Scientist: The target is the sulfur carrier protein ThiS from Gammaproteobacteria: MEVLVNGETKQVSSDTLQSLLKELAFEGDFAVAVNSEFVPRSLYAEQAIQSGDQIDVLSPIAGG

The starting binder is an antibody Fv: VH: EVQLVQSGAEVKKPGESLKISCKGSGYTDDSPGFAWVRQMPGKGLEWMGMIFEEYGAARYSPSFQGQVTISADKSITTAYLQWSSLKASDTAMYYCARGFGSSILLLQYWGQGTLVTVSS VL: DIVMTQTPLSSPVTLGQPASISCRSSQSLLNSQGTNLLSWLQQRPGQPPRLLIYKASNRVSGVPDRFSGSGAGTDFTLKISRVEAEDVGVYYCMQVFTSLATFGGGTKVEIK

Co-folded model of the target and the binder:
Amino acid sequence: MEVLVNGETKQVSSDTLQSLLKELAFEGDFAVAVNSEFVPRSLYAEQAIQSGDQIDVLSPIAGG
Amino acid sequence: EVQLVQSGAEVKKPGESLKISCKGSGYTDDSPGFAWVRQMPGKGLEWMGMIFEEYGAARYSPSFQGQVTISADKSITTAYLQWSSLKASDTAMYYCARGFGSSILLLQYWGQGTLVTVSS
Amino acid sequence: DIVMTQTPLSSPVTLGQPASISCRSSQSLLNSQGTNLLSWLQQRPGQPPRLLIYKASNRVSGVPDRFSGSGAGTDFTLKISRVEAEDVGVYYCMQVFTSLATFGGGTKVEIK
Repeated sequence: MEVLVNGETKQVSSDTLQSLLKELAFEGDFAVAVNSEFVPRSLYAEQAIQSGDQIDVLSPIAGG
Repeated sequence: EVQLVQSGAEVKKPGESLKISCKGSGYTDDSPGFAWVRQMPGKGLEWMGMIFEEYGAARYSPSFQGQVTISADKSITTAYLQWSSLKASDTAMYYCARGFGSSILLLQYWGQGTLVTVSS
Repeated sequence: DIVMTQTPLSSPVTLGQPASISCRSSQSLLNSQGTNLLSWLQQRPGQPPRLLIYKASNRVSGVPDRFSGSGAGTDFTLKISRVEAEDVGVYYCMQVFTSLATFGGGTKVEIK
């Protein structure tokens, strides 16, 4: 399926947020929103992902 | 009632550091984070970035990346905007905002603004 | 960045007459859930911004019903059916499609 991750189109095979984050090799502490809705880390395994979803991954390292 | 209260107006000189704050109170559920918005004198609104206070995770608009630091202290529900070296072009009104419920960008709540003046 | 273009820049209106503000985005704001992620803000003179409309057409509680939002995809409109003195200010559209939000340039509504 095809999703948007931080504005970039990605082809992924995962159907949950947890598996998608592992597939795309995100590491460290980050925060995630799916379709502009914040997803707590405890709910990553339960968050379904579908084609066209917008995934925002925010990192604490990006300070100014 | 949900309130965002910002720190007071600042008058600074070029090259000085500054950290301004936005304290939230009155929340009934887990709001995800804070946003910062700049308005230069007589100009429109500019998105600076946002932070999820729970994780300290921030994302910046490209024009502000490397120019400011957005941080938060979850224990007191407070976000910060910080400059290591102010420029005259940083003179502006700075607003914080916060989403409703789990929406990161439904910015229902706005602070009163902090006027920052940077002049020689 | 998603570019938001507002027209007109200034909208002088006679008290009690309608006003209409246009907002165009450089890409569709329609998400995978069928939602148009466009907000309208009002900024009265000397005040912080105020959210009026979210998801293109939903009024925030307490916003008068003379304010309405419409549109989809890349083209959106804010209408004020009968302008009152308290409606003077600058109106901004805001895309909220991503966490990297952007604003339109603003439209000043004033009584002539």

How does it sit?

Colleague: Every structure and binding effect here is computed rather than measured. Numbering is sequential along each chain; H: and L: mark the heavy and light chains, and unprefixed residues are the target's.

CDR-H2 covers hydrophobic A31, F38 and L58, pairs backbones with S59, and forms a salt bridge from H:R59 to D56. CDR-H3 follows the loop from S36 to F38, while the light chain reaches L4, N35, D53 and D56.

Scientist: What does the first round, H:F52I/H:S103N, do?

Colleague: It is predicted to improve binding and becomes the template, the design that subsequent mutations build on. In CDR-H2, isoleucine keeps A31 and F38, leaving L58 to H:M50. In CDR-H3, asparagine rests against S36 and hydrogen-bonds to E37 through its side chain. Either mutation could supply the gain.

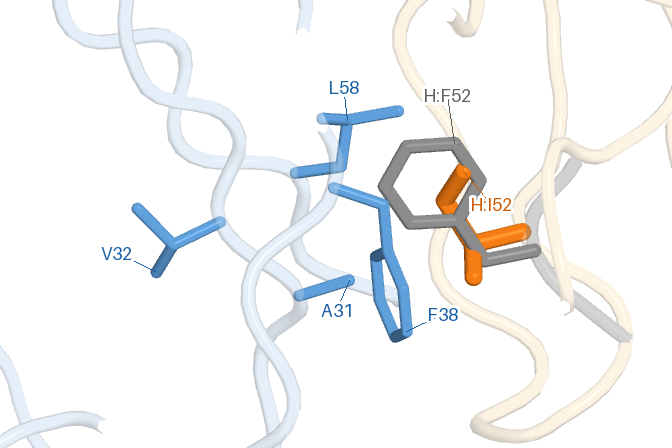
H:F52I beside A31, F38 and L58, with the old side chain gray, the new one orange and target residues blue. These views use one predicted model apiece and draw its polar contacts as dashes; the text goes by what most predictions agree on, which may be fewer bonds.

Scientist: And H:S31W/H:S102Y/H:I104W, across CDR-H1 and CDR-H3?

Colleague: That is computed to be unfavorable. All the new rings reach F38, but H:102 and H:N103 lose their hydrogen bonds to E37, and H:104 its backbone pairing with S36. Aromatic packing apparently cannot replace those polar interactions.

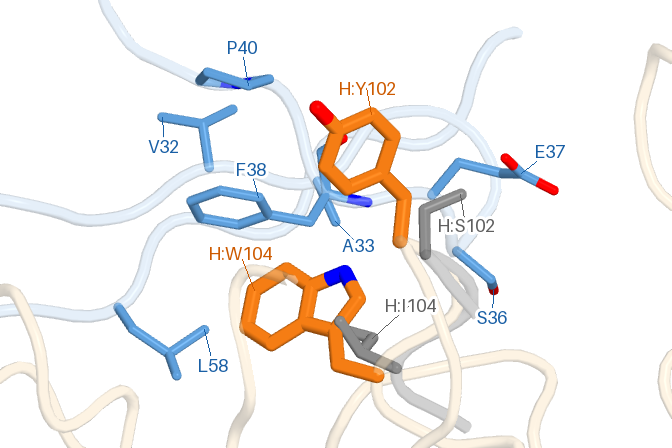
H:I104W and H:S102Y with A33, S36, E37, F38 and P40.

Scientist: How about H:Y55N/H:N103D/L:T98I?

Colleague: This round is predicted to impair binding. H:55 exchanges tyrosine's packing against A31, F38 and R41 for hydrogen bonds to D29 and the F30 backbone. H:D103 places a negative charge beside E37, probably repelling it, and L:I98 in CDR-L3 only grazes Q54, where threonine sits snugly.

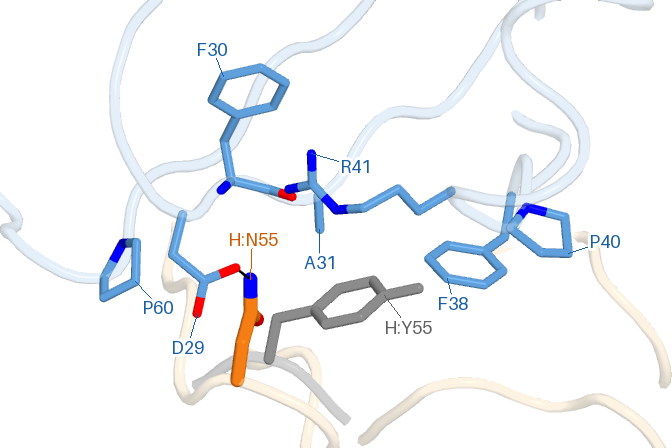
H:Y55N among D29, F30, A31, F38 and R41.

Scientist: What comes of H:D29E/H:Y55E/H:I104V?

Colleague: The combination is computed to be unfavorable. H:E55 gains a salt bridge to R41 on the helix but leaves F38. The shorter H:V104 keeps the S36 backbone bond without isoleucine's packing, so lost hydrophobic cover may be responsible. H:29 has no stable contact either way.

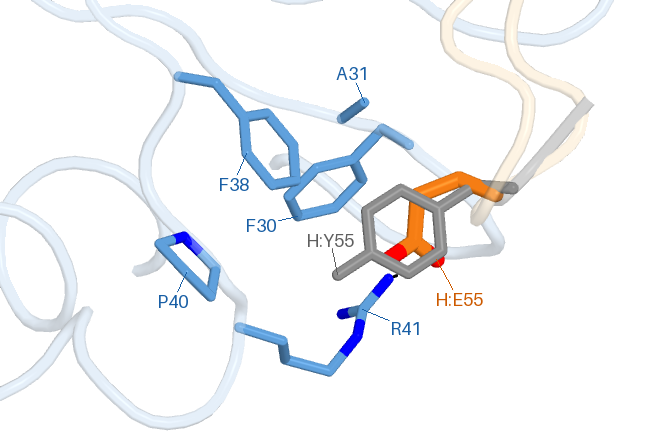
H:Y55E with F30, A31, F38 and R41.

Scientist: And H:A57R/H:L105F?

Colleague: They are predicted to impair binding severely. In the template, H:A57 nestles against F30, L58 and S59, while H:L105 skims S36. Arginine may be too large there, but the mutant cannot be placed reliably, so its contacts are unknown.

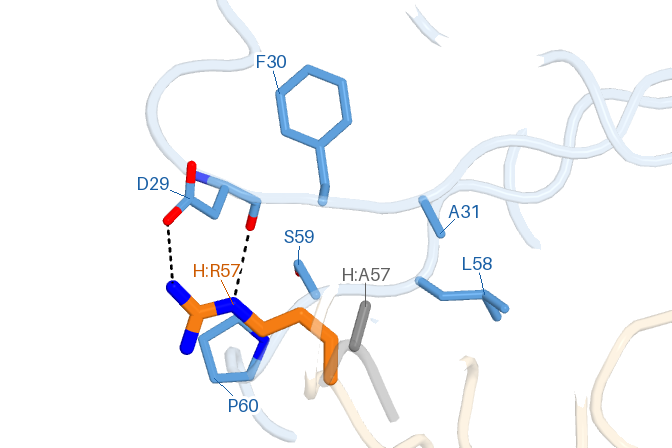
H:A57R near F30, L58 and S59.

Scientist: What about H:G56F/H:I104T/L:S32Q?

Colleague: That set is computed to be unfavorable. Phenylalanine reaches I61 and G64, but neighboring H:A57 slips off S59. Threonine retains only the S36 backbone bond. In CDR-L1, glutamine trades serine's hydrogen bond to D53 for one to the S51 backbone. The losses seem to outweigh the additions.

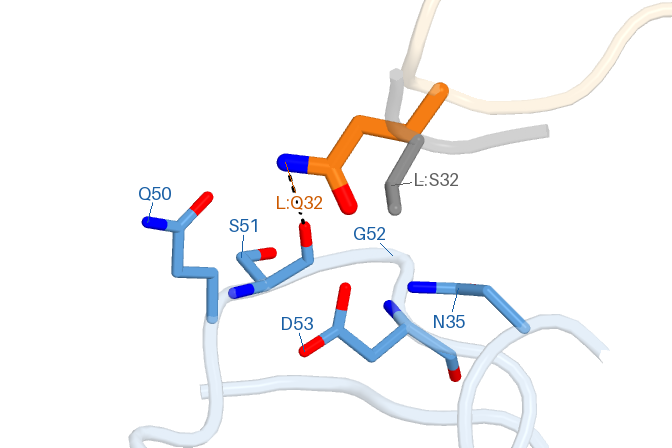
L:S32Q beside S51, G52 and D53.

Scientist: What does H:R59Y do alone?

Colleague: It is predicted to impair binding sharply. This CDR-H2 arginine hydrogen-bonds to N6, lies against L58 and pairs with D56. The tyrosine variant has no trustworthy bound structure; presumably a rigid, neutral ring cannot reproduce that long, flexible polar reach.

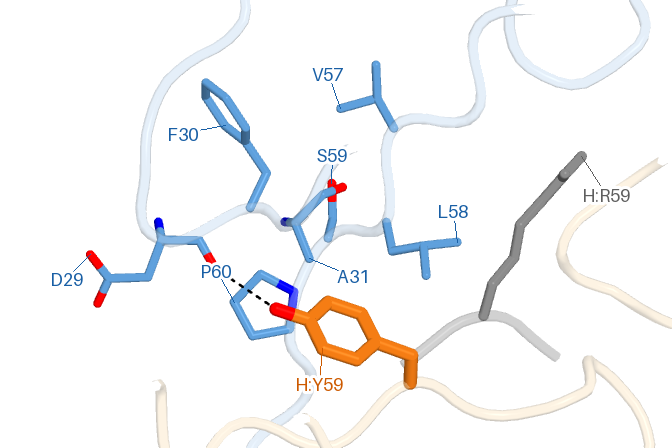
H:R59Y with V57, L58, S59 and P60.

Scientist: And H:S31M/H:R59K/H:N103Q?

Colleague: Together they are computed to be unfavorable. Lysine preserves the D56 salt bridge but loses packing on N6 and the bond to its backbone, suggesting that charge alone is insufficient. Glutamine still bonds to E37, though both it and H:I104 stop packing against S36. Methionine finds no steady partner.

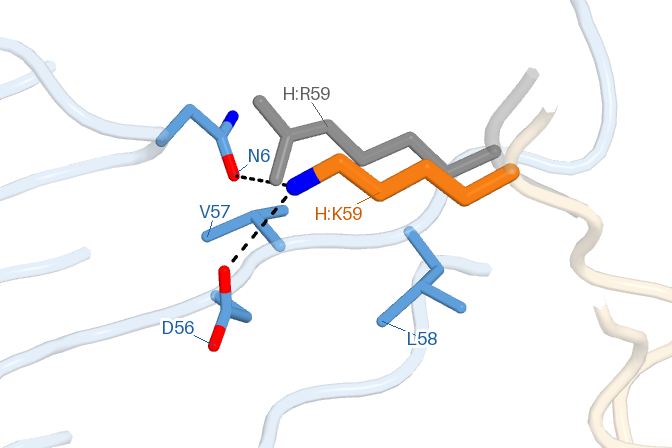
H:R59K near N6, D56 and L58.

Scientist: How does H:I52L/H:A58N/H:R59Y fare?

Colleague: It is computed to be strongly unfavorable. The original residues engage A31, F38, S59 and the N6 region, while the mutant's placement is too uncertain to read. H:R59Y is damaging enough alone that the other mutations cannot be judged.

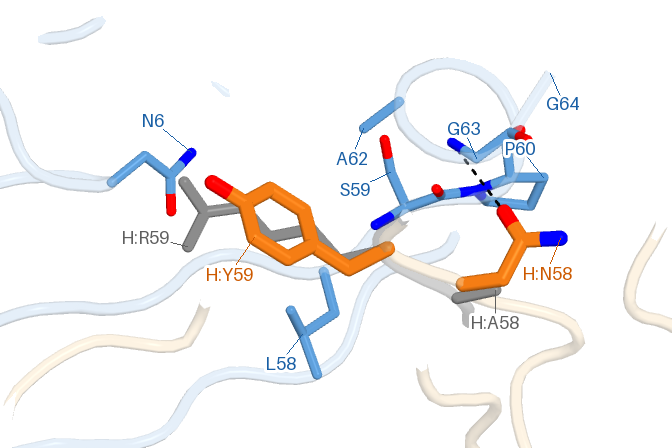
H:R59Y and H:A58N with N6, L58, S59 and P60.

Scientist: What follows from H:L105F/L:S32G?

Colleague: The pair is predicted to impair binding. Phenylalanine settles against S36 as H:I104 loses that packing. Glycine pairs with the G52 backbone and L:Q33 bonds to Q50, but removing serine's hydroxyl forfeits the D53 hydrogen bond, one plausible cost.

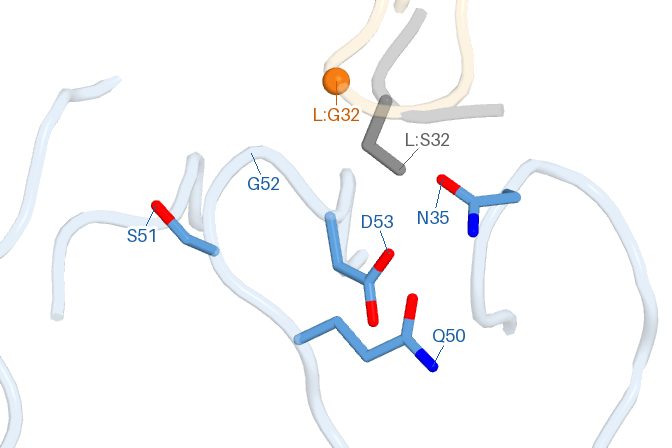
L:S32G beside Q50, G52 and D53.

Scientist: And L:S99V, in CDR-L3?

Colleague: Predicted binding is essentially unchanged, so the template stays. Valine keeps the packing and backbone bond to D56 but lacks serine's hydroxyl bond. H:M50 leaves L58, and H:R59 loses its salt bridge and its bond to the N6 backbone, so these appear dispensable here.

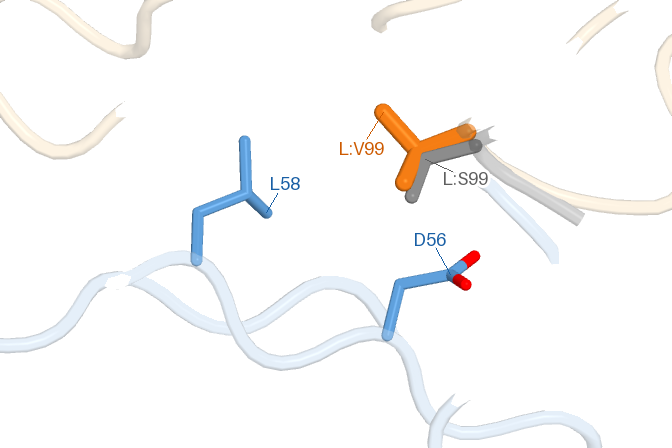
L:S99V with D56 and L58.

Scientist: What about H:I52W/H:R59T/L:S99G?

Colleague: This round is computed to be unfavorable. Tryptophan exchanges A31 for L58, glycine retains only its backbone bond to D56, and short threonine abandons N6 and D56. New contacts elsewhere, including CDR-H2's with I61, apparently fail to compensate.

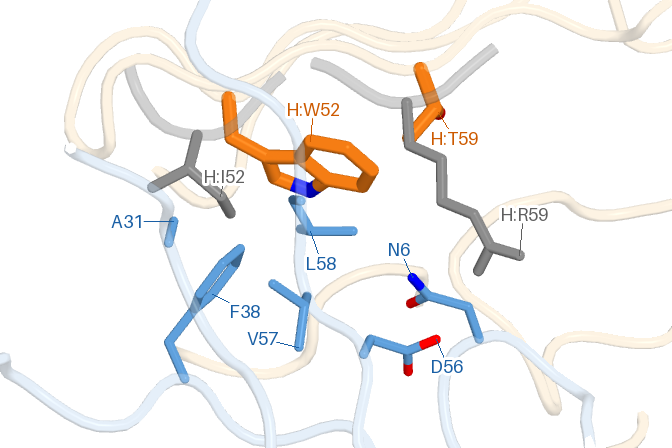
H:R59T and H:I52W among N6, A31, F38, D56 and L58.

Scientist: What does L:Q33N do in CDR-L1?

Colleague: It is computed to be about neutral and is not kept. Glutamine brushes N35 and Q50, whereas asparagine hydrogen-bonds to Q50. Such a bond may merely replace one with water.

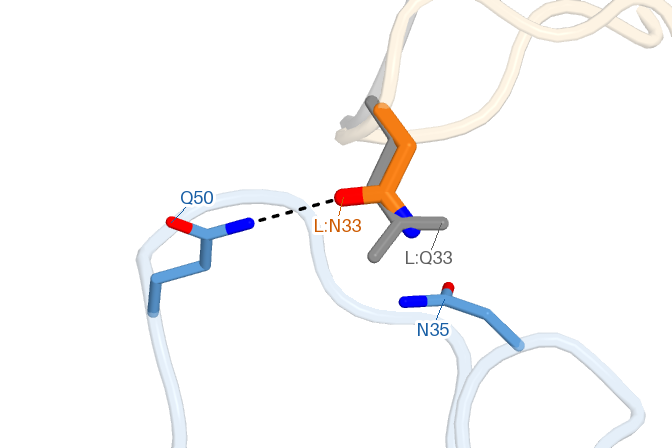
L:Q33N near N35 and Q50.

Scientist: And H:A57W?

Colleague: That mutation is predicted to impair binding greatly. Tryptophan reaches D29 and P60 but gives up L58, and adjacent H:A58 loses its backbone pairing with S59. The bulky ring probably pries CDR-H2 away from the target strand.

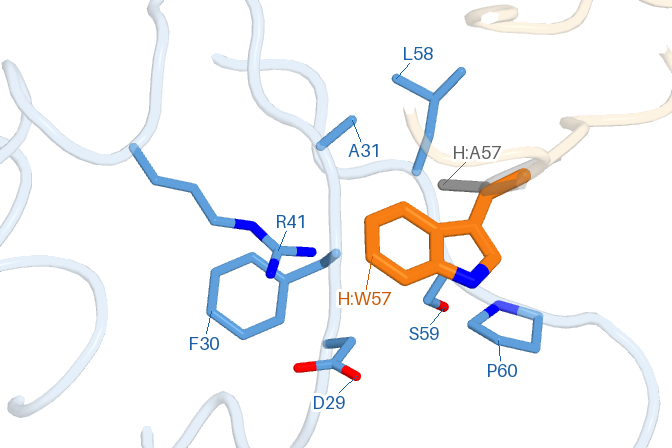
H:A57W with D29, F30, L58, S59 and P60.

Scientist: How about L:L37Q, in CDR-L1?

Colleague: It is computed to be favorable and joins the template. Leucine has no lasting target contact, glutamine only just meets S36, and H:M50 loses L58. The contacts do not explain this gain.

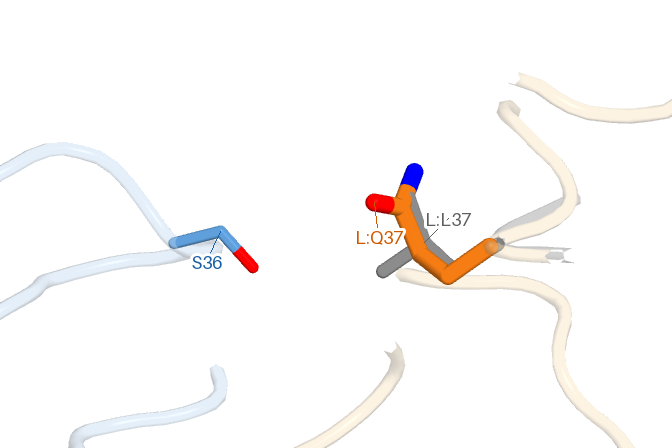
L:L37Q near S36.

Scientist: And H:A58T/L:V96G/L:S99V?

Colleague: The combination is predicted to improve binding and is carried forward. Threonine keeps the S59 backbone pairing and adds a hydroxyl bond to that backbone. In CDR-L3, glycine preserves the backbone bond to S36, while valine trades serine's side-chain bond to D56 for packing against L58. H:R59 gains a bond to N6, L:N31 meets N35 and L:F97 meets Q54, although H:I104 loses its packing. No single mutation can take the credit.

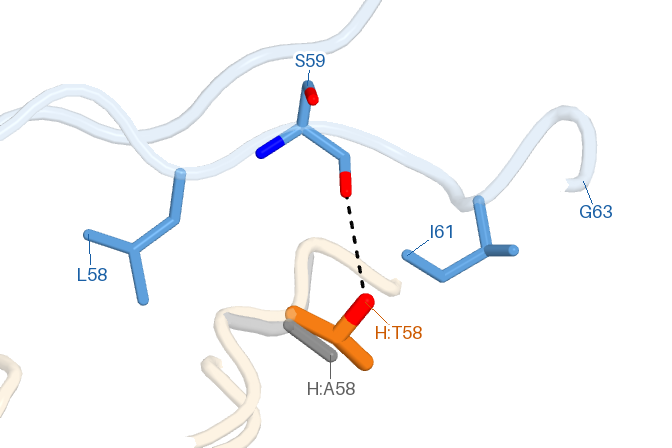
H:A58T beside L58, S59 and I61.

Scientist: Which design is best overall?

Colleague: The one carrying H:F52I/H:A58T/H:S103N/L:L37Q/L:V96G/L:S99V, with a confidently modelled interface and far better predicted binding than the start: VH: EVQLVQSGAEVKKPGESLKISCKGSGYTDDSPGFAWVRQMPGKGLEWMGMIIEEYGATRYSPSFQGQVTISADKSITTAYLQWSSLKASDTAMYYCARGFGSNILLLQYWGQGTLVTVSS VL: DIVMTQTPLSSPVTLGQPASISCRSSQSLLNSQGTNQLSWLQQRPGQPPRLLIYKASNRVSGVPDRFSGSGAGTDFTLKISRVEAEDVGVYYCMQGFTVLATFGGGTKVEIK

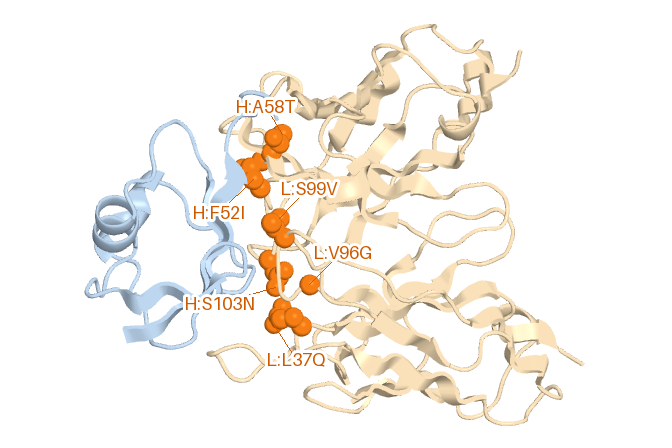
The final complex, with the target pale blue, the binder pale orange and side chains differing from the start as orange spheres.

Scientist: So what does this target want from a binder?

Colleague: The predictions favor backbone pairing with S59, S36 and F38, around hydrophobic cover of A31, F38 and L58. In CDR-H2, that means isoleucine at H:52, tyrosine at H:55, small alanine at H:57 and threonine's hydroxyl at H:58. Arginine is preferred at H:59, perhaps for its reach to N6 and L58, since the final design lacks the salt bridge.

They also favor small, neutral hydrogen-bonding residues at H:102 and H:103 facing E37, and serine at L:32 facing D53. Glutamine suits L:37 for unclear reasons, and L:99 accepts valine. Isoleucine stays at H:104, though its replacements never appear alone and its packing seems expendable.

They argue against bulk at H:57 and tyrosine at H:59 and, more tentatively, against an acid beside E37 or extra rings that cost the hydrogen bonds along that loop.